# Reviewing a nanobody against an Enterobacter oxidoreductase

The target was an SDR family NAD(P)-dependent oxidoreductase from Enterobacter hormaechei, possibly just one domain of it. Its site ran from an acidic helix through a short loop into a strand. All structures and changes in binding described here were computed, never measured.

Target: MSHSERNIIITGAGSGIGAAAARAFSESGDRVHLFDLSQERLDDVAAQLKTVKTYQVDVTDAQRIRETIESIEKEVS

Starting nanobody: DVQLVESGGGLVQPGGSLRLSCAASGDTFGINIMGWYRQAPGKQRELVATIQKNGKIVYADSVKGRFTISRDNAKNTVYLQMNSLRPEDTAVYYCNAKVLLPGGPLEPYWGQGTLVTVSS

Backbone model:
Amino acid sequence: MSHSERNIIITGAGSGIGAAAARAFSESGDRVHLFDLSQERLDDVAAQLKTVKTYQVDVTDAQRIRETIESIEKEVS
Amino acid sequence: DVQLVESGGGLVQPGGSLRLSCAASGDTFGINIMGWYRQAPGKQRELVATIQKNGKIVYADSVKGRFTISRDNAKNTVYLQMNSLRPEDTAVYYCNAKVLLPGGPLEPYWGQGTLVTVSS
């Protein structure tokens, strides 16, 4: 039985531990979805990754986060 | 959608040079990052070089000093100048563009690849 490709959501992905996690999951072959307020920081991380989507979102905006996660779930279902 | 067309691959002797081009067409206004990845037989696809719209560049360690990426934003084209080629550079080279759609997200698009063979 083969393993299914995972979809990993990382908030605060533009810096620090979030960026390091993004690289690790992408190298493992996972589909990575990166949330951060700064498009510039998201672009810096994305420039190092193969398959990644980034979402410029304010992580303190619960409604926007929910809408974004729902959009991802619909796309990957 | 964005379509990517690579060109410039071929057979070259060690120490030689090649220049790859990748032209983007379609909905190109949102292209934030363009670059090159390569896949050798039996290996996973790996980063070679990327360049952001603002000029920031990333190179893989294995190609620093030998390869140069550049970008013509007016033509939506990225180039890879490959000098001092080695047999281990043999691979299919894939163009990649990461495109920021209106309202997000940033999404990756891939070309079909161009083969580079470095052999005596």

Numbering is sequential along each chain. At the start, the binder's CDR1 and CDR2 faced the helix, its framework met the loop, and CDR3 lay along the strand. Each round altered the template, the best design so far.

## Round 1: I33→A + L100→V + P105→L + E107→P

Binder I33 rested on target D43, A46 and A47, L100 on target Q39, and P105 on target K53 and Y55. Binder E107 formed a salt bridge with that lysine. With these swaps, predicted binding was far weaker. No reliable pose emerged, and no single swap could be blamed.

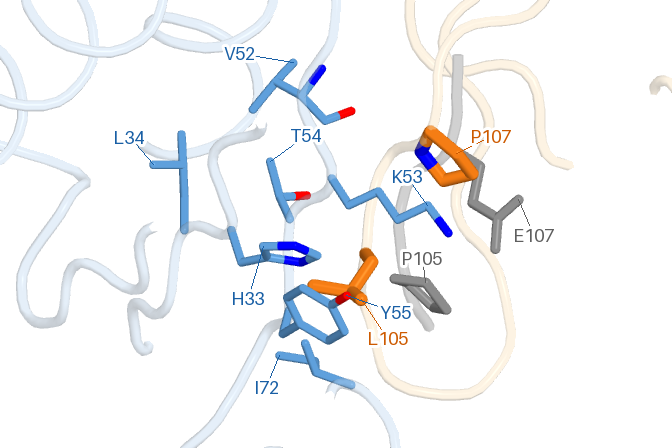
P105→L and E107→P overlaid on the earlier pose near target K53 and Y55, with old side chains gray, new ones orange and target residues blue. Throughout, dashed lines are the polar contacts of just the one model drawn; the text counts only contacts that most of the models share.

## Round 2: F29→S + Q52→K + N54→D + L100→R

Binder Q52 touched target D43 and hydrogen-bonded to D44, while binder L100 met target Q39. Binder F29 and N54 had no steady contacts. The variant ended up a much weaker predicted binder. Its placement was uncertain, leaving the cause unresolved.

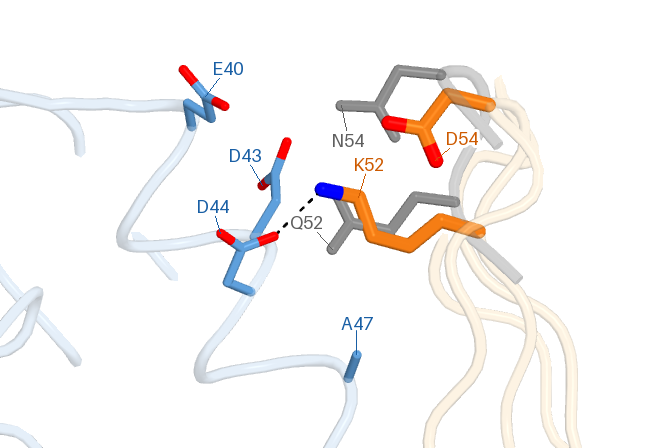
Q52→K and N54→D with target E40, D43, D44 and A47.

## Round 3: P105→G

The proline lay against target K53 and Y55. Applied alone, the swap was predicted to be neutral. Glycine gave up that packing, but its backbone bonded to target Q39, and binder L106 gained contacts with target D43 and T54. These probably offset the loss.

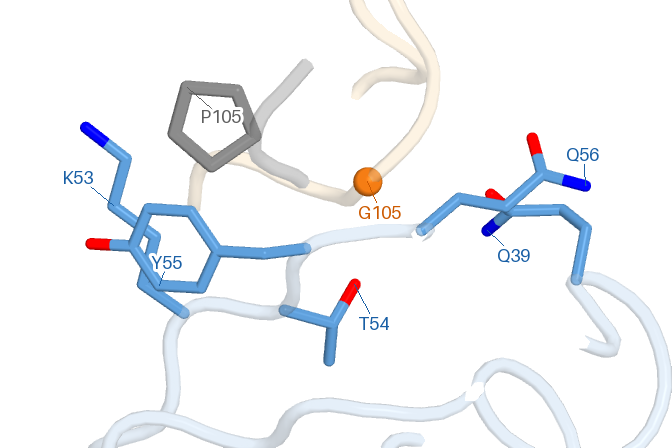
P105→G with target Q39, K53 and Y55.

## Round 4: P105→V

The same proline, beside target K53 and Y55, became valine. With it, the binder was expected to bind more avidly, and this became the template. Valine kept both contacts, while binder G104 paired with the backbone of target Q56 and binder L47 reached target Q48. Releasing proline's constraint while keeping its packing may have helped.

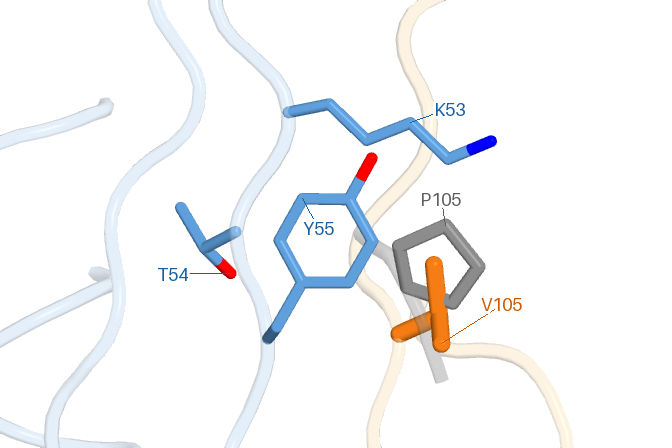
P105→V with target K53, T54 and Y55.

## Round 5: V58→G

Binder V58 leaned on target Q48. Swapping in glycine left a far weaker predicted binder. That contact vanished, as did binder T50's bond to the target A47 backbone and V105's packing on target K53. The valine likely supported this end of the helix.

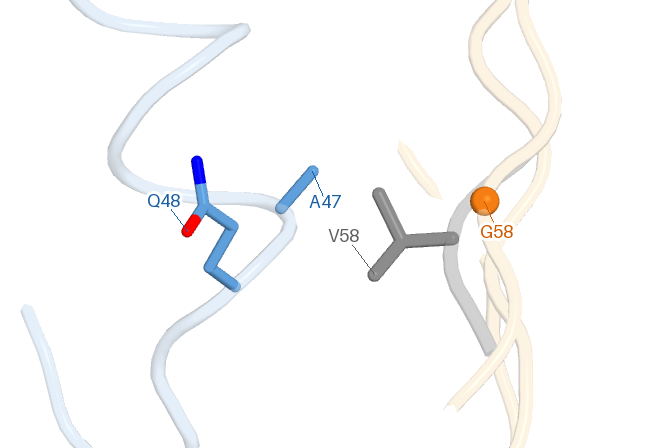
V58→G with target A47 and Q48.

## Round 6: I33→F

The isoleucine sat against target D43, A46 and A47. Phenylalanine was predicted to be strongly detrimental. No dependable pose was found, possibly because the ring was too large to sit against the helix.

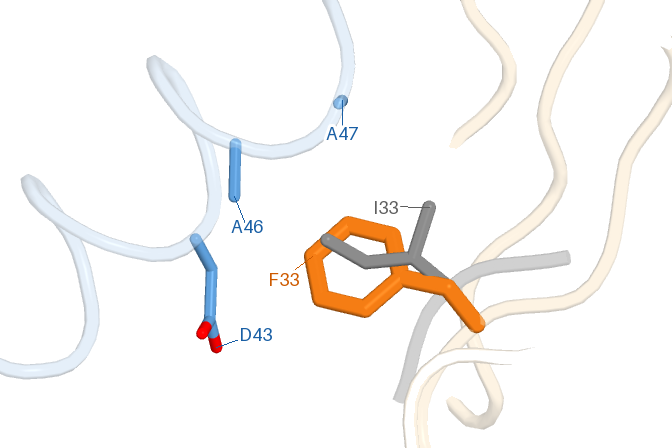
I33→F with target D43, A46 and A47.

## Round 7: L101→W + P102→S + V105→G + P108→S

Binder L101 and P102 had no steady contacts, V105 touched target K53 and Y55, and P108 touched target V52. With these swaps, predicted binding strengthened, giving a new template.

W101 took over the packing on target K53 and Y55 and bonded to the T54 backbone. S108 touched target T51 and bonded to the backbones of K50 and V52, helped by the amide hydrogen that proline lacks. G105 only grazed the target, and S102 made no steady contact. Firmer attachment to the strand was a plausible cause, but no swap could be credited alone.

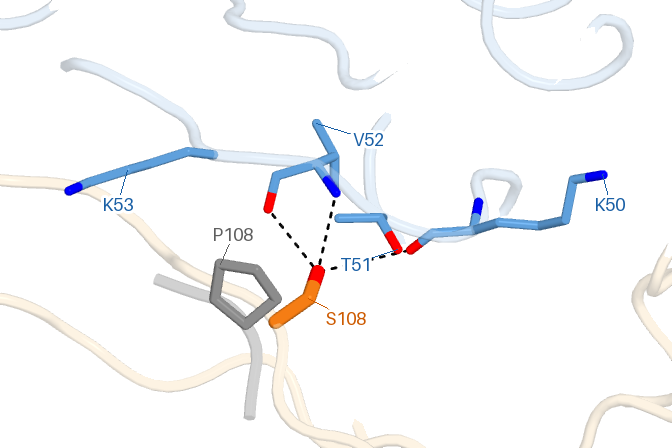
P108→S with target K50, T51, V52 and K53.

## Round 8: Q52→R

The glutamine touched target D43 and bonded to D44. Swapping in arginine left predicted binding much like the template's. It formed salt bridges with target E40, D43 and D44, but binder N32 and I33 lost hold of D43, and binder L47 left target Q48. Gains and losses apparently cancelled.

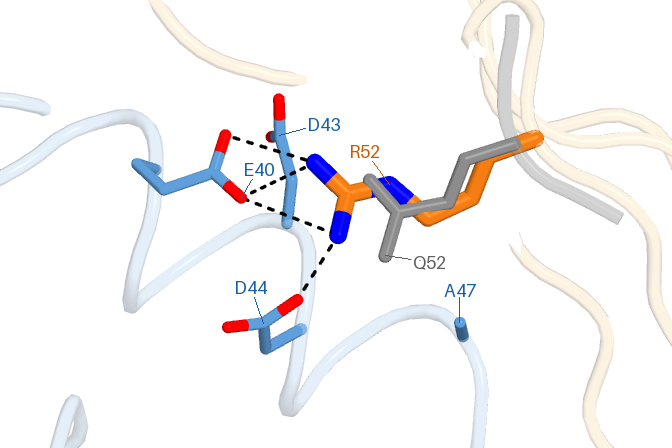
Q52→R with target E40, D43, D44 and A47.

## Round 9: G104→Y

The glycine paired with the backbone of target Q56. Tyrosine was predicted to be very detrimental. It merely brushed target T54, and binder W101 lost its hold on the strand. The loop may have needed glycine's small size or flexibility here.

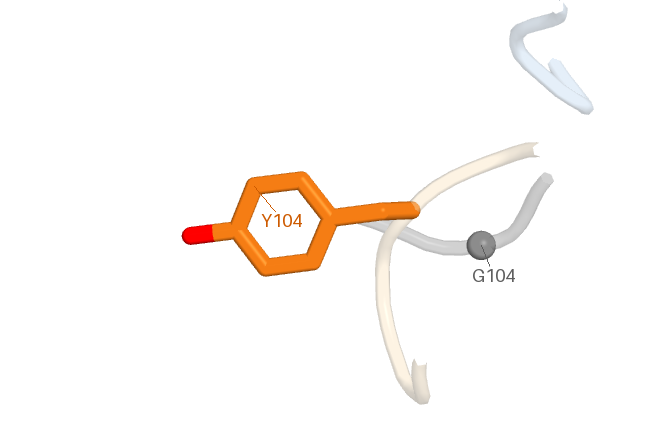
G104→Y, with no target residue close enough to draw.

## Round 10: N32→H

The asparagine hydrogen-bonded to target D43. With histidine, the binder was expected to bind less avidly. The bond survived and packing was added, but binder S108 lost bonds to target K50 and V52, and binder W110 to target T51. The larger ring may have shifted the binder at those residues' expense.

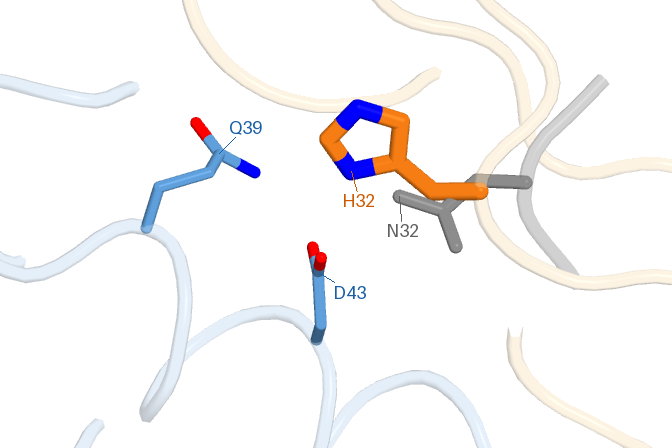
N32→H with target Q39 and D43.

## Round 11: L106→D

The leucine packed against target D43, and its backbone bonded to target T54. Swapping in aspartate gave a much weaker predicted binder. D106 only skimmed target K53, and binder K98, G104 and E107 also lost interactions. Repulsion from target D43 and lost nonpolar packing were likely causes.

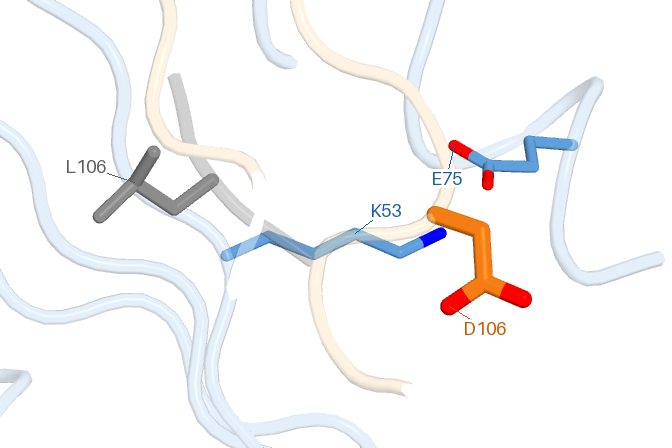
L106→D with target K53 and E75, the old binder overlaid on the new pose.

## Round 12: N96→D

The asparagine scarcely reached target K50. Aspartate was predicted to be neutral. It made no steady contact, probably lying too far from the lysine to pair. Binder G104 lost its bond to target Q56 without evident cost.

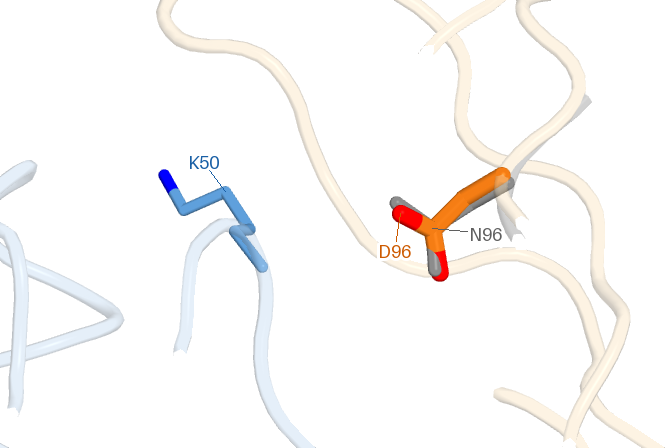
N96→D with target K50.

## Round 13: L100→R

In this template, the leucine had no steady contact. With arginine, modelled binding was stronger, and the variant became the template. R100 packed on target Q39 and formed a salt bridge with D43. Binder G104 switched from target Q56 to Q39, and binder N32 released target D43.

An idle side chain had gained a charged partner, the likely source of the benefit. Round 2 had included this swap, so its companions or the earlier CDR3 probably explained that result.

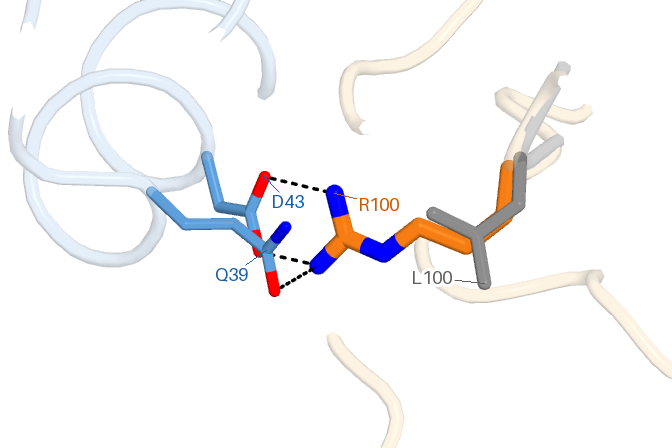
L100→R with target Q39 and D43.

## Round 14: V58→L

The valine packed against target Q48. Swapping in leucine left predicted binding about level. Leucine kept the contact, although binder Q44 lost a bond to target K50. Alongside the glycine result, this suggested that either aliphatic side chain sufficed.

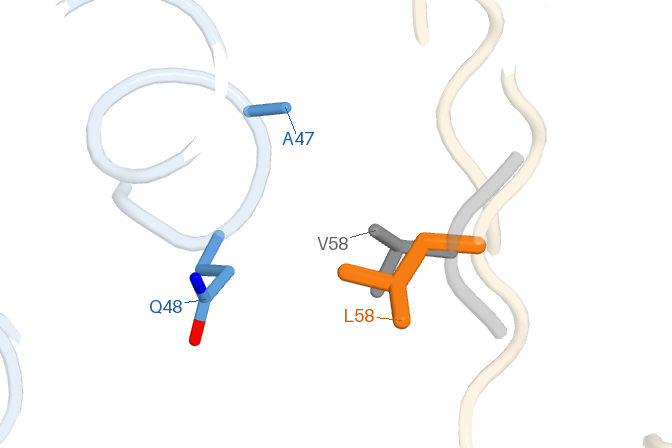
V58→L with target A47 and Q48.

## Round 15: T50→S + R100→I + G104→R + L106→V

Binder T50 bonded to the target A47 backbone, R100 paired with target D43, G104 bonded to target Q39, and L106 held target D43 and T54. Together, the swaps were predicted to be highly detrimental. No trustworthy pose resulted. Losing the salt bridge and enlarging binder position 104 were both suspects, though neither was isolated here.

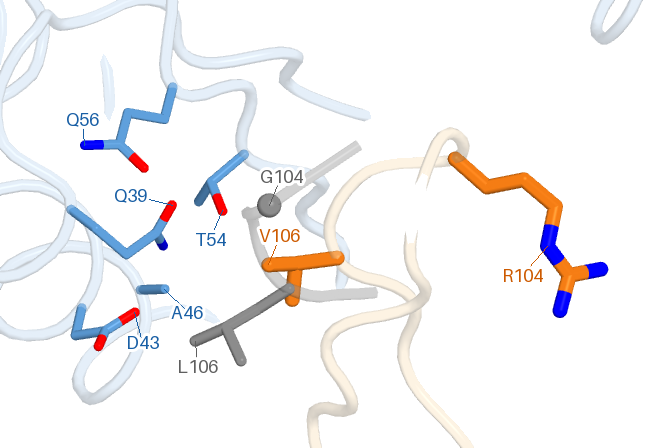
L106→V and G104→R with target Q39, D43, T54 and Q56.

## Round 16: Q52→R

With R100 now present, binder Q52 still touched target D43 and bonded to D44. With arginine, the binder was expected to bind just as before. R52 formed a salt bridge with target D44, but binder I33, Q44 and L47 lost contacts. Again, the added charge seemed to buy only a trade.

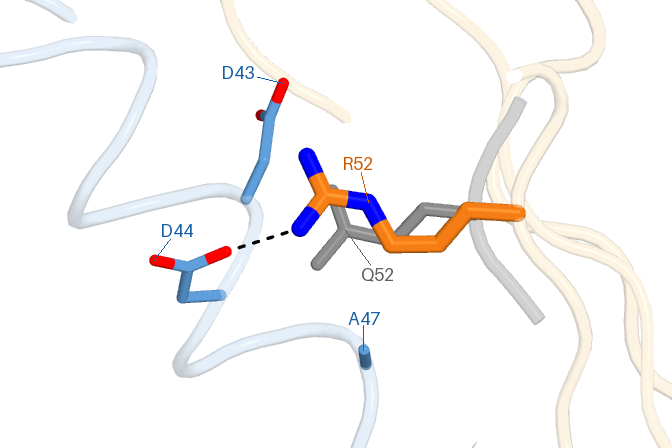
Q52→R with target D43, D44 and A47.

## Round 17: G105→D

The glycine lightly touched target T54, Y55 and Q56. Swapping in aspartate produced a far weaker predicted binder. D105 packed on target Y55, while binder W101 lost its contacts with target K53 and T54. Valine had suited this position before W101 arrived, so the trouble was probably charge or competition with the tryptophan.

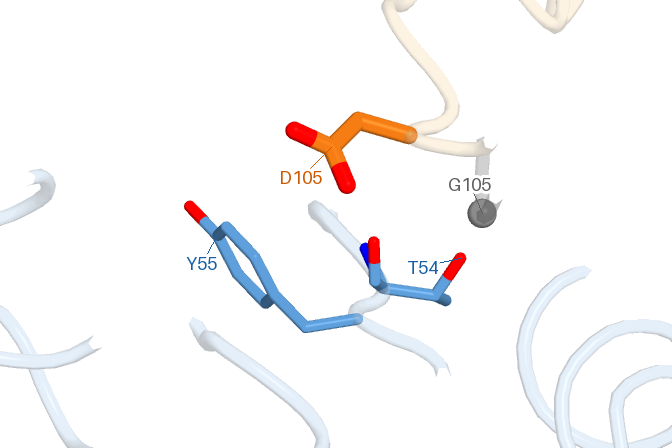
G105→D with target T54 and Y55.

## Round 18: N54→D

Binder N54 had no steady target contact. Applied alone, aspartate was predicted to be neutral. It too stayed clear of the target, which presumably made its charge unimportant.

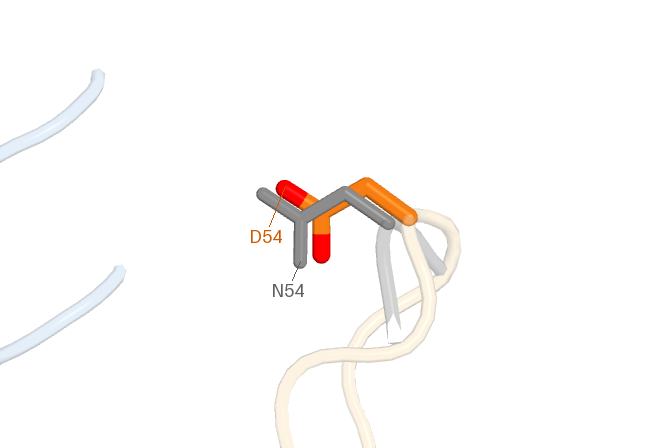
N54→D, with no target residue near enough to show.

## The final design

The best design was the round 13 template, carrying L100→R + L101→W + P102→S + P105→G + P108→S, all in CDR3. Its interface was confidently modelled, and its predicted binding was far better than the start's.

Final nanobody: DVQLVESGGGLVQPGGSLRLSCAASGDTFGINIMGWYRQAPGKQRELVATIQKNGKIVYADSVKGRFTISRDNAKNTVYLQMNSLRPEDTAVYYCNAKVRWSGGGLESYWGQGTLVTVSS

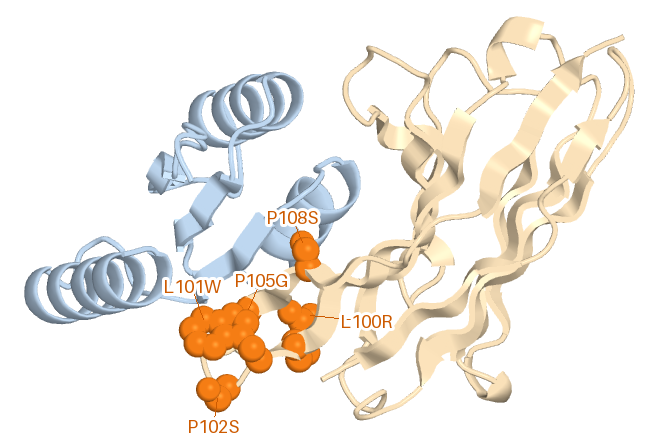
The final complex, target pale blue and binder pale orange, with side chains changed from the start as orange spheres.

## What this target wants

Along the target's strand, the predictions favored close backbone pairing through binder L106 and S108, with W101 covering target K53 and Y55 and binder E107 countering that lysine. The tryptophan and serine were only tested as part of a group. Binder Y37, K98 and W110 held the target loop around K50.

On the helix, the predictions favored arginine at binder position 100 for target D43, isoleucine at 33, and valine or leucine at 58 for target Q48. Binder K56 already paired with target E40 and D44, and arginine at binder 52 brought no predicted gain.

With W101 present, the predictions favored keeping binder G104 and G105. They argued against aspartate at binder 105 or 106, rings at 32, 33 or 104, and glycine at 58. New contacts tended to help only when the existing hold on helix and strand largely survived.